# Reshaping a minibinder against a bacterial thiol peroxidase

The starting design was an 86-residue helical minibinder that sat with its first two helices against a largely loop-built surface of a gammaproteobacterial thiol peroxidase.

Target sequence: MAKVTLKGNEVNTNSNIVEVGSSAPNFVLVDSELNDVNLENFSGKNKILSIVPSLDTPVCQKSTKIFNEKVNDLDDTVMLIVSSDLPFAMKRFCTLESLENVIPVSMMRSRNFAKDYGVLLVDGPLSGITTRAIVTISKDNKILHSELVSEIADEPNYQAALDSIK

Starting design: GYDKEYIENFLPQVRAFLYLYKFEPGDEYFESQFKGSFEEIVEDEEKLEKFYELVEKLKEAGEDREPAYEEALKFAEKAFEEEANQ

Along the binder's first helix, Ala16, Tyr19 and Leu20 covered the target's loop from Pro125 to Ile129, while Gln13 hydrogen-bonded to the backbone of the target's Ser84. From the second helix, Tyr29 and Gln33 made hydrogen bonds to the target's Asp85 and Leu86, respectively.

All structures here were modelled, and every binding effect was predicted from those models rather than measured. Each mutant was made from and compared with the template, meaning the best design up to that point.

## The contact face of the first helix

The first mutant changed the binder's phenylalanine 10 to tyrosine and tyrosine 19 to leucine. Phe10 had rested against the target's Met108, and Tyr19 against its Leu6 and Pro125. Predicted binding strength was lower than the template's. The mutant could not be placed reliably, so it was unclear whether the added hydroxyl or the lost ring mattered more.

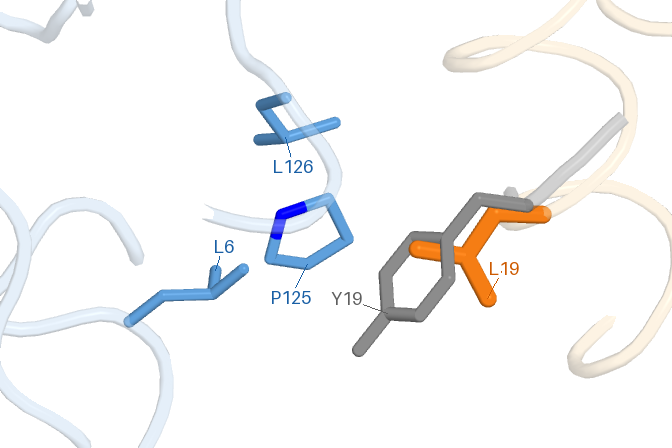
Tyrosine 19 to leucine near the target's Leu6, Pro125 and Leu126, with the old side chain gray, the new one orange and target residues blue. Throughout, dashed lines are the polar contacts of just the one model drawn; the text counts only contacts that most of the models share.

Next came glutamine 13 to aspartate and phenylalanine 17 to alanine, replacing the binder's contacts with the target's Ser84 and Ser54. Following these substitutions, the binder was expected to bind about as tightly as the template, which was retained. Asp13 hydrogen-bonded to Ser84 and formed a salt bridge with the target's Arg111. Ala17 made no lasting contact, and the binder lost its packing against the target's Leu126, so gains and losses may have cancelled.

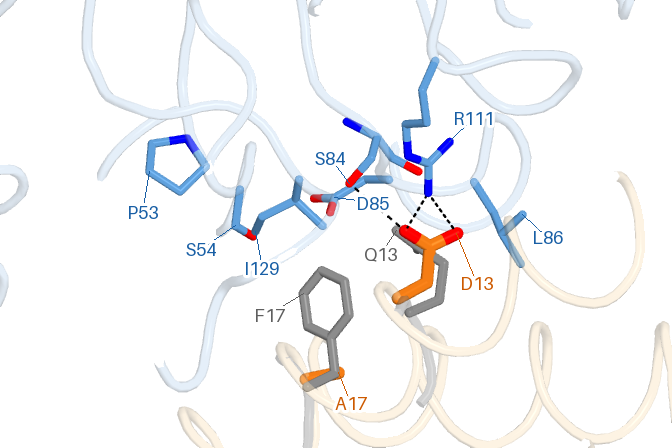
Glutamine 13 to aspartate and phenylalanine 17 to alanine, with target residues including Ser54, Ser84 and Arg111.

## Across both helices

Proline 12 to alanine was paired with serine 32 to glutamate. The binder's Pro12 had lain against the target's Gly128, while Ser32 only grazed its Leu86, Ala89 and Arg92. The pair enhanced predicted affinity, and both entered the template. Ala12 kept the Gly128 contact, and Glu32 formed a salt bridge with Arg92 while touching the target's Phe88 and Phe93. The binder's Glu5 also gained salt bridges to the target's Arg111 and Lys115. Alanine suits a helix better than proline, and glutamate can reach a charge that serine cannot, so either may have helped.

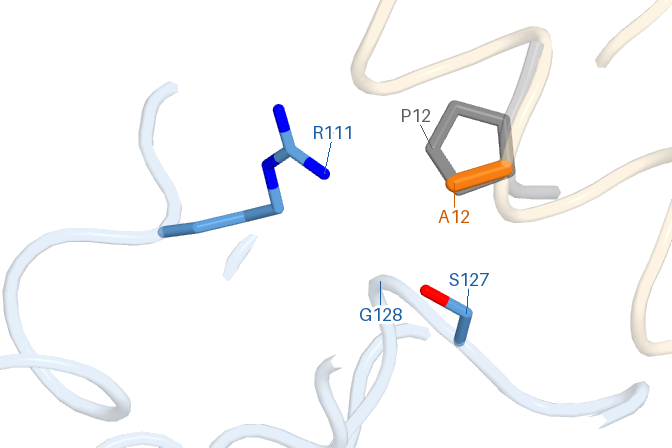
Proline 12 to alanine beside the target's Arg111, Ser127 and Gly128.

Another mutant took arginine 15 to methionine and phenylalanine 23 to glutamate. These binder residues had only brushed the target's Pro125 and Lys7, respectively. The variant was predicted to bind far less tightly than the template. No dependable binding position emerged, and such faint original contacts did not explain the loss.

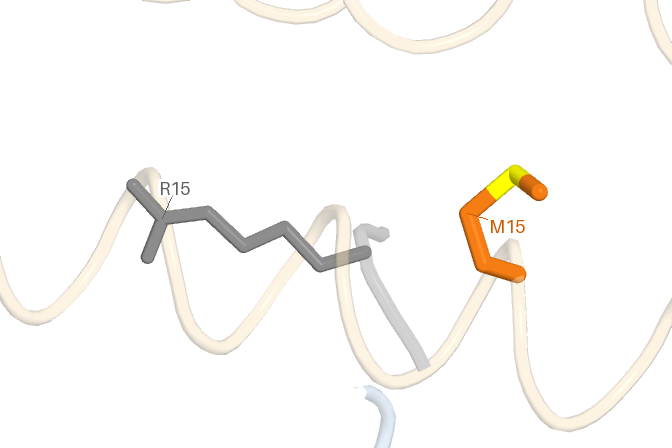
Arginine 15 to methionine, overlaid on the template's pose, with no target residue near enough to draw.

Glutamine 33 to arginine came with serine 37 to threonine. The binder's Gln33 had leaned on the target's Asp85 and hydrogen-bonded to the backbone of Leu86, which Ser37 just reached. This form was predicted to grip the target much less tightly, and its placement was uncertain. Arginine may have been too long to preserve the backbone bond, though threonine, a poor helix former, could also have contributed.

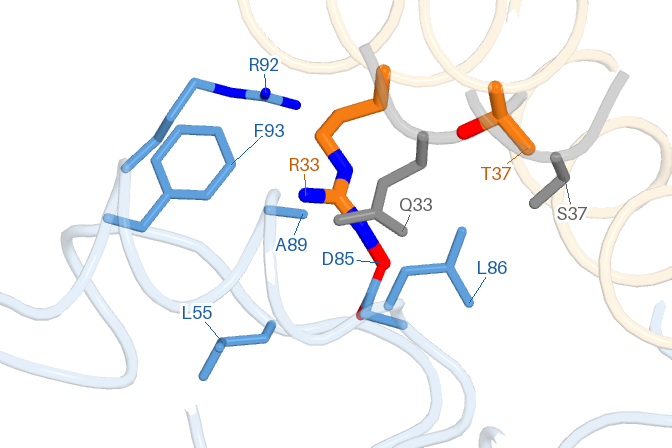
Glutamine 33 to arginine and serine 37 to threonine, with target residues including Asp85, Leu86 and Arg92.

Phenylalanine 10 to methionine was then combined with glutamine 13 to lysine. In this template, Phe10 lay against the target's Met108, and Gln13 only skimmed its Ser84 and Leu86. Computed binding strength rose, and both substitutions were carried forward. Both new side chains settled against Leu86, Lys13 hydrogen-bonded to the Ser84 backbone, and the binder's Glu8 gained a salt bridge to the target's Arg111. Long, flexible side chains probably suited this spot, combining nonpolar packing with a donor for the backbone carbonyl.

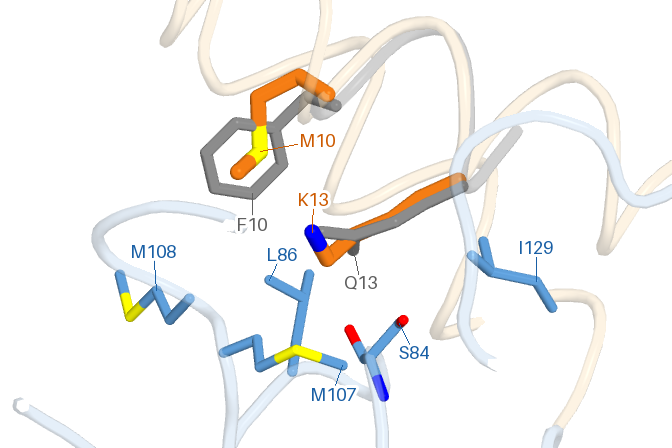
Glutamine 13 to lysine and phenylalanine 10 to methionine, with target residues including Ser84, Leu86 and Met108.

## Facing the target's Arg92

The next mutant changed glutamate 32 to arginine and glutamate 40 to glycine. The binder's Glu32 had been paired with the target's Arg92, while Glu40 had only fringe contact with its Met108. Following these substitutions, the binder was expected to bind far less tightly. Neither new residue held on to the target. The charge reversal likely replaced attraction with repulsion, and glycine may have loosened the helix.

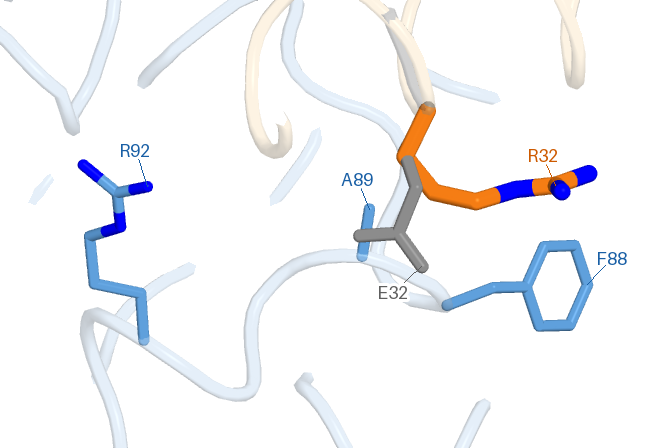
Glutamate 32 to arginine near the target's Phe88, Ala89 and Arg92.

Arginine 15 to tyrosine and glutamate 32 to valine replaced the binder's light contact with the target's Pro125 and its salt bridge to Arg92. The pair sharply reduced predicted affinity, leaving no trustworthy model of the complex. Valine cannot pair with a charge and is less at home in helices, but losing Arg15 could also have been responsible.

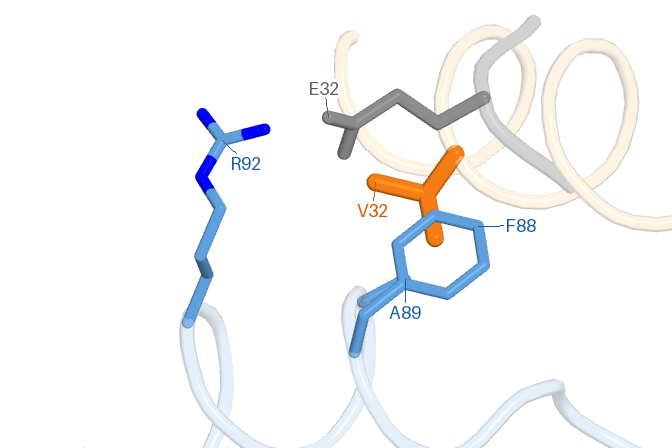
Glutamate 32 to valine, overlaid on the template's pose, near the target's Phe88, Ala89 and Arg92.

## The start of the first helix and the interface rim

Glutamate 5 to glutamine was tried with phenylalanine 17 to threonine. The binder's Glu5 had bridged the target's Arg111 and Lys115, and Phe17 had covered its Ser54 and Asp85. The variant was predicted to bind much less tightly than the template. Gln5 only grazed Arg111, and Thr17 lost touch with the target. Lost charge and packing may have added up, although alanine had been tolerated at position 17 alongside Asp13.

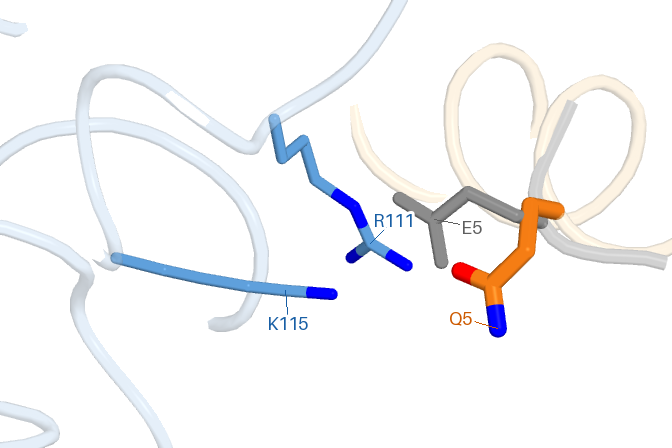
Glutamate 5 to glutamine beside the target's Arg111 and Lys115.

Glutamate 5 to tyrosine accompanied alanine 16 to valine. Glu5 had again been paired with the target's Arg111 and Lys115, while the binder's Ala16 nestled against its Leu126 and Ile129. This form was predicted to grip far less tightly, with no clear binding position. Valine's branch may have crowded a close fit, while tyrosine removed a complementary charge.

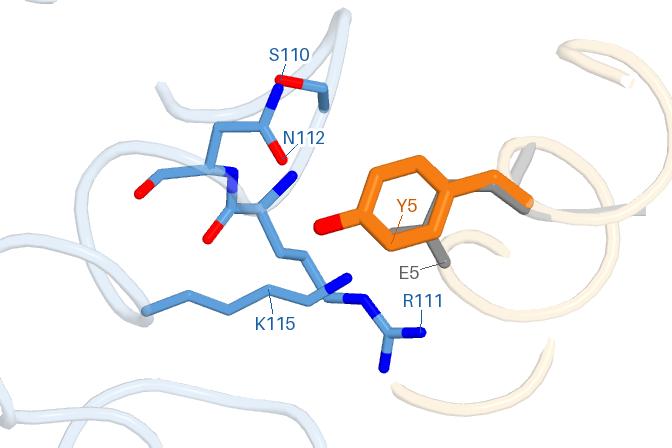
Glutamate 5 to tyrosine, overlaid on the template's pose, near the target's Ser110, Arg111, Asn112 and Lys115.

Tyrosine 19 to histidine was made with aspartate 27 to glutamate. The binder's Tyr19 had lain against the target's Pro125, and its Asp27 sat near the like-charged Asp56 of the target. Predicted binding strength fell far below the template's, and the complex could not be modelled with confidence. Histidine offered proline a smaller, more polar ring, and glutamate kept the unfavorable charge, but their effects could not be separated.

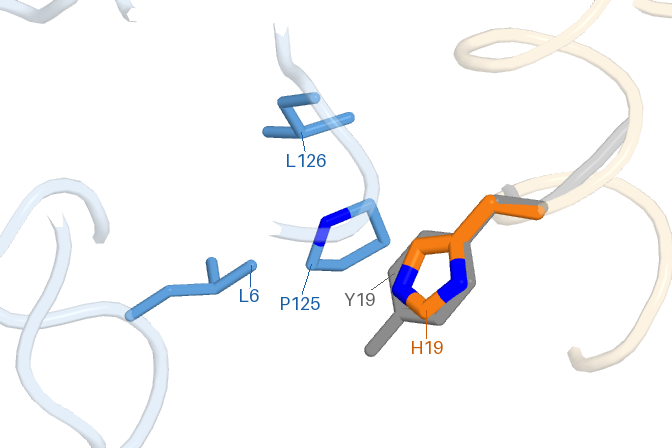
Tyrosine 19 to histidine, overlaid on the template's pose, near the target's Leu6, Pro125 and Leu126.

Tyrosine 6 to glutamine and serine 37 to isoleucine altered peripheral binder residues. Tyr6 had skimmed the target's Met108 and Arg109, and Ser37 its Leu86. Following these substitutions, the binder was expected to bind much less tightly. Gln6 made no lasting contact, Ile37 still only brushed Leu86, and the binder's Glu5 and Glu8 lost their salt bridges. The start of the first helix may have shifted.

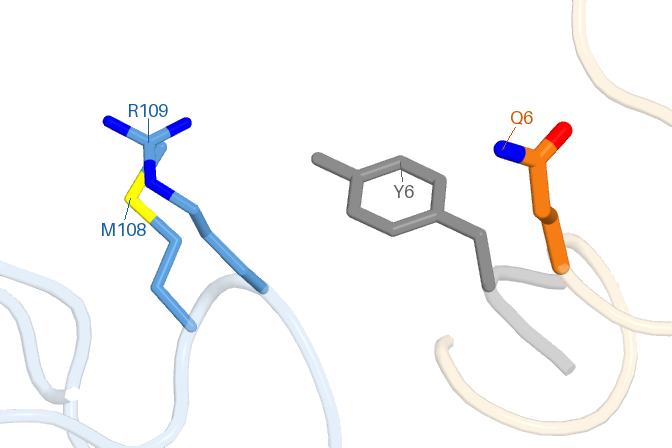
Tyrosine 6 to glutamine near the target's Met108 and Arg109.

Glutamate 5 to aspartate shortened the binder's link to the target's Arg111 and Lys115, and came with alanine 79 to valine, off the interface in the fourth helix. The pair was roughly neutral for predicted affinity and was not adopted. Neither new residue made a steady contact. The Glu5 salt bridges therefore looked dispensable here, though retaining a negative charge near that basic patch may have helped.

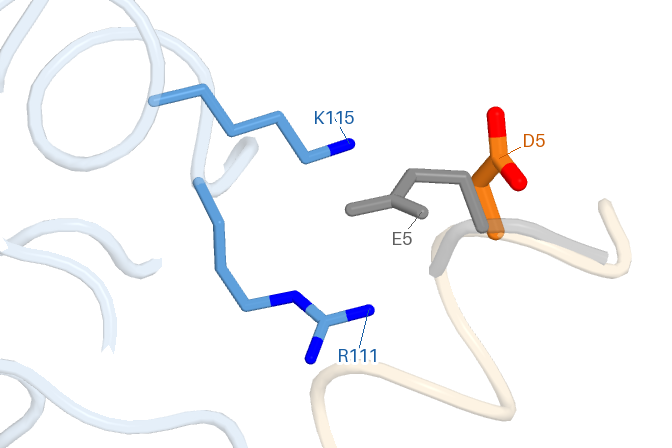
Glutamate 5 to aspartate beside the target's Arg111 and Lys115.

## Around the target's Leu86 and Met108

Alanine 12 to proline was combined with lysine 13 to arginine. The binder's Ala12 had touched the target's Gly128, while Lys13 engaged its Ser84 and Leu86. The variant was predicted to bind far less tightly than the template. Those contacts survived, and Arg13 added a hydrogen bond to the backbone of the target's Met107, but the binder's Glu5 and Glu8 lost their salt bridges. Since the Glu5 bridges had appeared when proline was removed, its return plausibly distorted the helix, although arginine could have shared the blame.

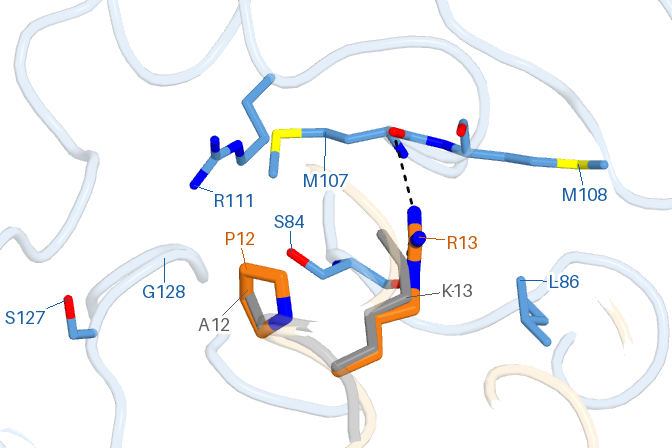
Lysine 13 to arginine and alanine 12 to proline, with target residues including Ser84, Met107 and Gly128.

Asparagine 9 to histidine was paired with glutamate 40 to aspartate. The binder's Asn9 had hydrogen-bonded to the backbone of the target's Met107 and Met108 and touched its Arg111, while Glu40 just reached Met108. This form was predicted to grip much less tightly. His9 lay against Met108 and Arg111 without those bonds, Asp40 lost contact, and the binder's Met10 left the target's Leu86. The ring probably could not reproduce the geometry of asparagine's amide.

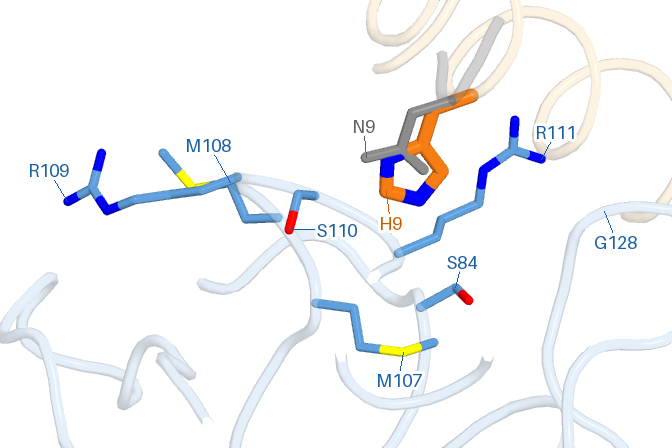
Asparagine 9 to histidine, with target residues including Met107, Met108 and Arg111.

Serine 37 to alanine came with glutamate 70 to lysine. The binder's Ser37 had grazed the target's Leu86, and Glu70, in the fourth helix, had no steady target contact. Computed binding strength was higher than the template's, and both were kept. Ala37 still only grazed Leu86 and Lys70 remained off the interface, while the binder's Tyr29 gained contact with the target's Leu55. These contacts explained little, though alanine may have steadied the second helix.

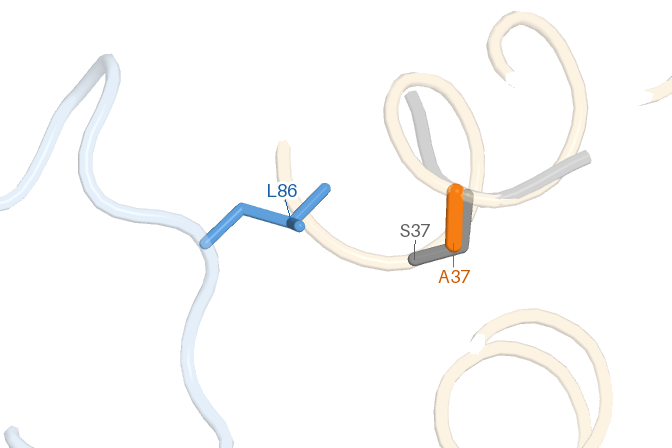
Serine 37 to alanine beside the target's Leu86.

## What this target wants from a binder

That mutant was the best overall, with a confidently modelled interface and far stronger predicted binding than the start. It carried Met10, Ala12, Lys13, Glu32, Ala37 and Lys70.

Final design: GYDKEYIENMLAKVRAFLYLYKFEPGDEYFEEQFKGAFEEIVEDEEKLEKFYELVEKLKEAGEDREPAYKEALKFAEKAFEEEANQ

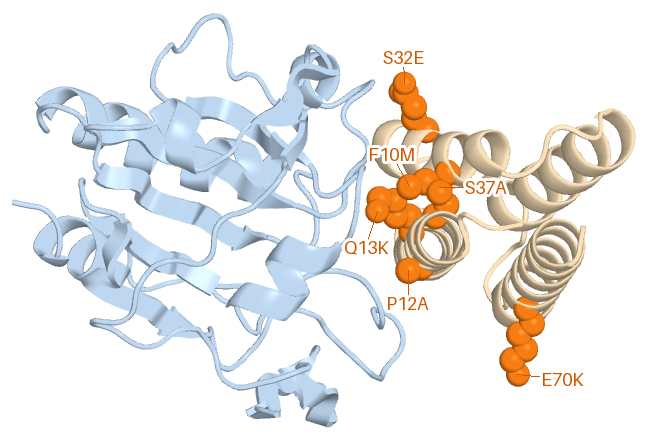
The final complex, with the target pale blue, the binder pale orange and side chains that differ from the start as orange spheres.

Because substitutions came in pairs, individual preferences remained inferences. On the binder's first helix, the predictions favored a small amide at position 9 for the target's Met107 and Met108 backbone, and flexible Met10 and Lys13 around its Leu86 and Ser84. They favored alanine at binder positions 12 and 16, with Tyr19 and Leu20 alongside, against the target's Pro125 to Ile129 loop. An acid at position 5 suited the target's Arg111 and Lys115, even without steady salt bridges.

On the second helix, the favored design used Tyr29 and Gln33 to pack and hydrogen-bond around the target's Asp85 and Leu86, Glu32 to meet its Arg92, and a small residue at position 37.

The predictions argued against proline at binder position 12, arginine at 32 or 33, and branched valine, threonine or isoleucine along the contact helices. They also cautioned against treating lightly touching binder residues, such as Tyr6 and Arg15, as free to change.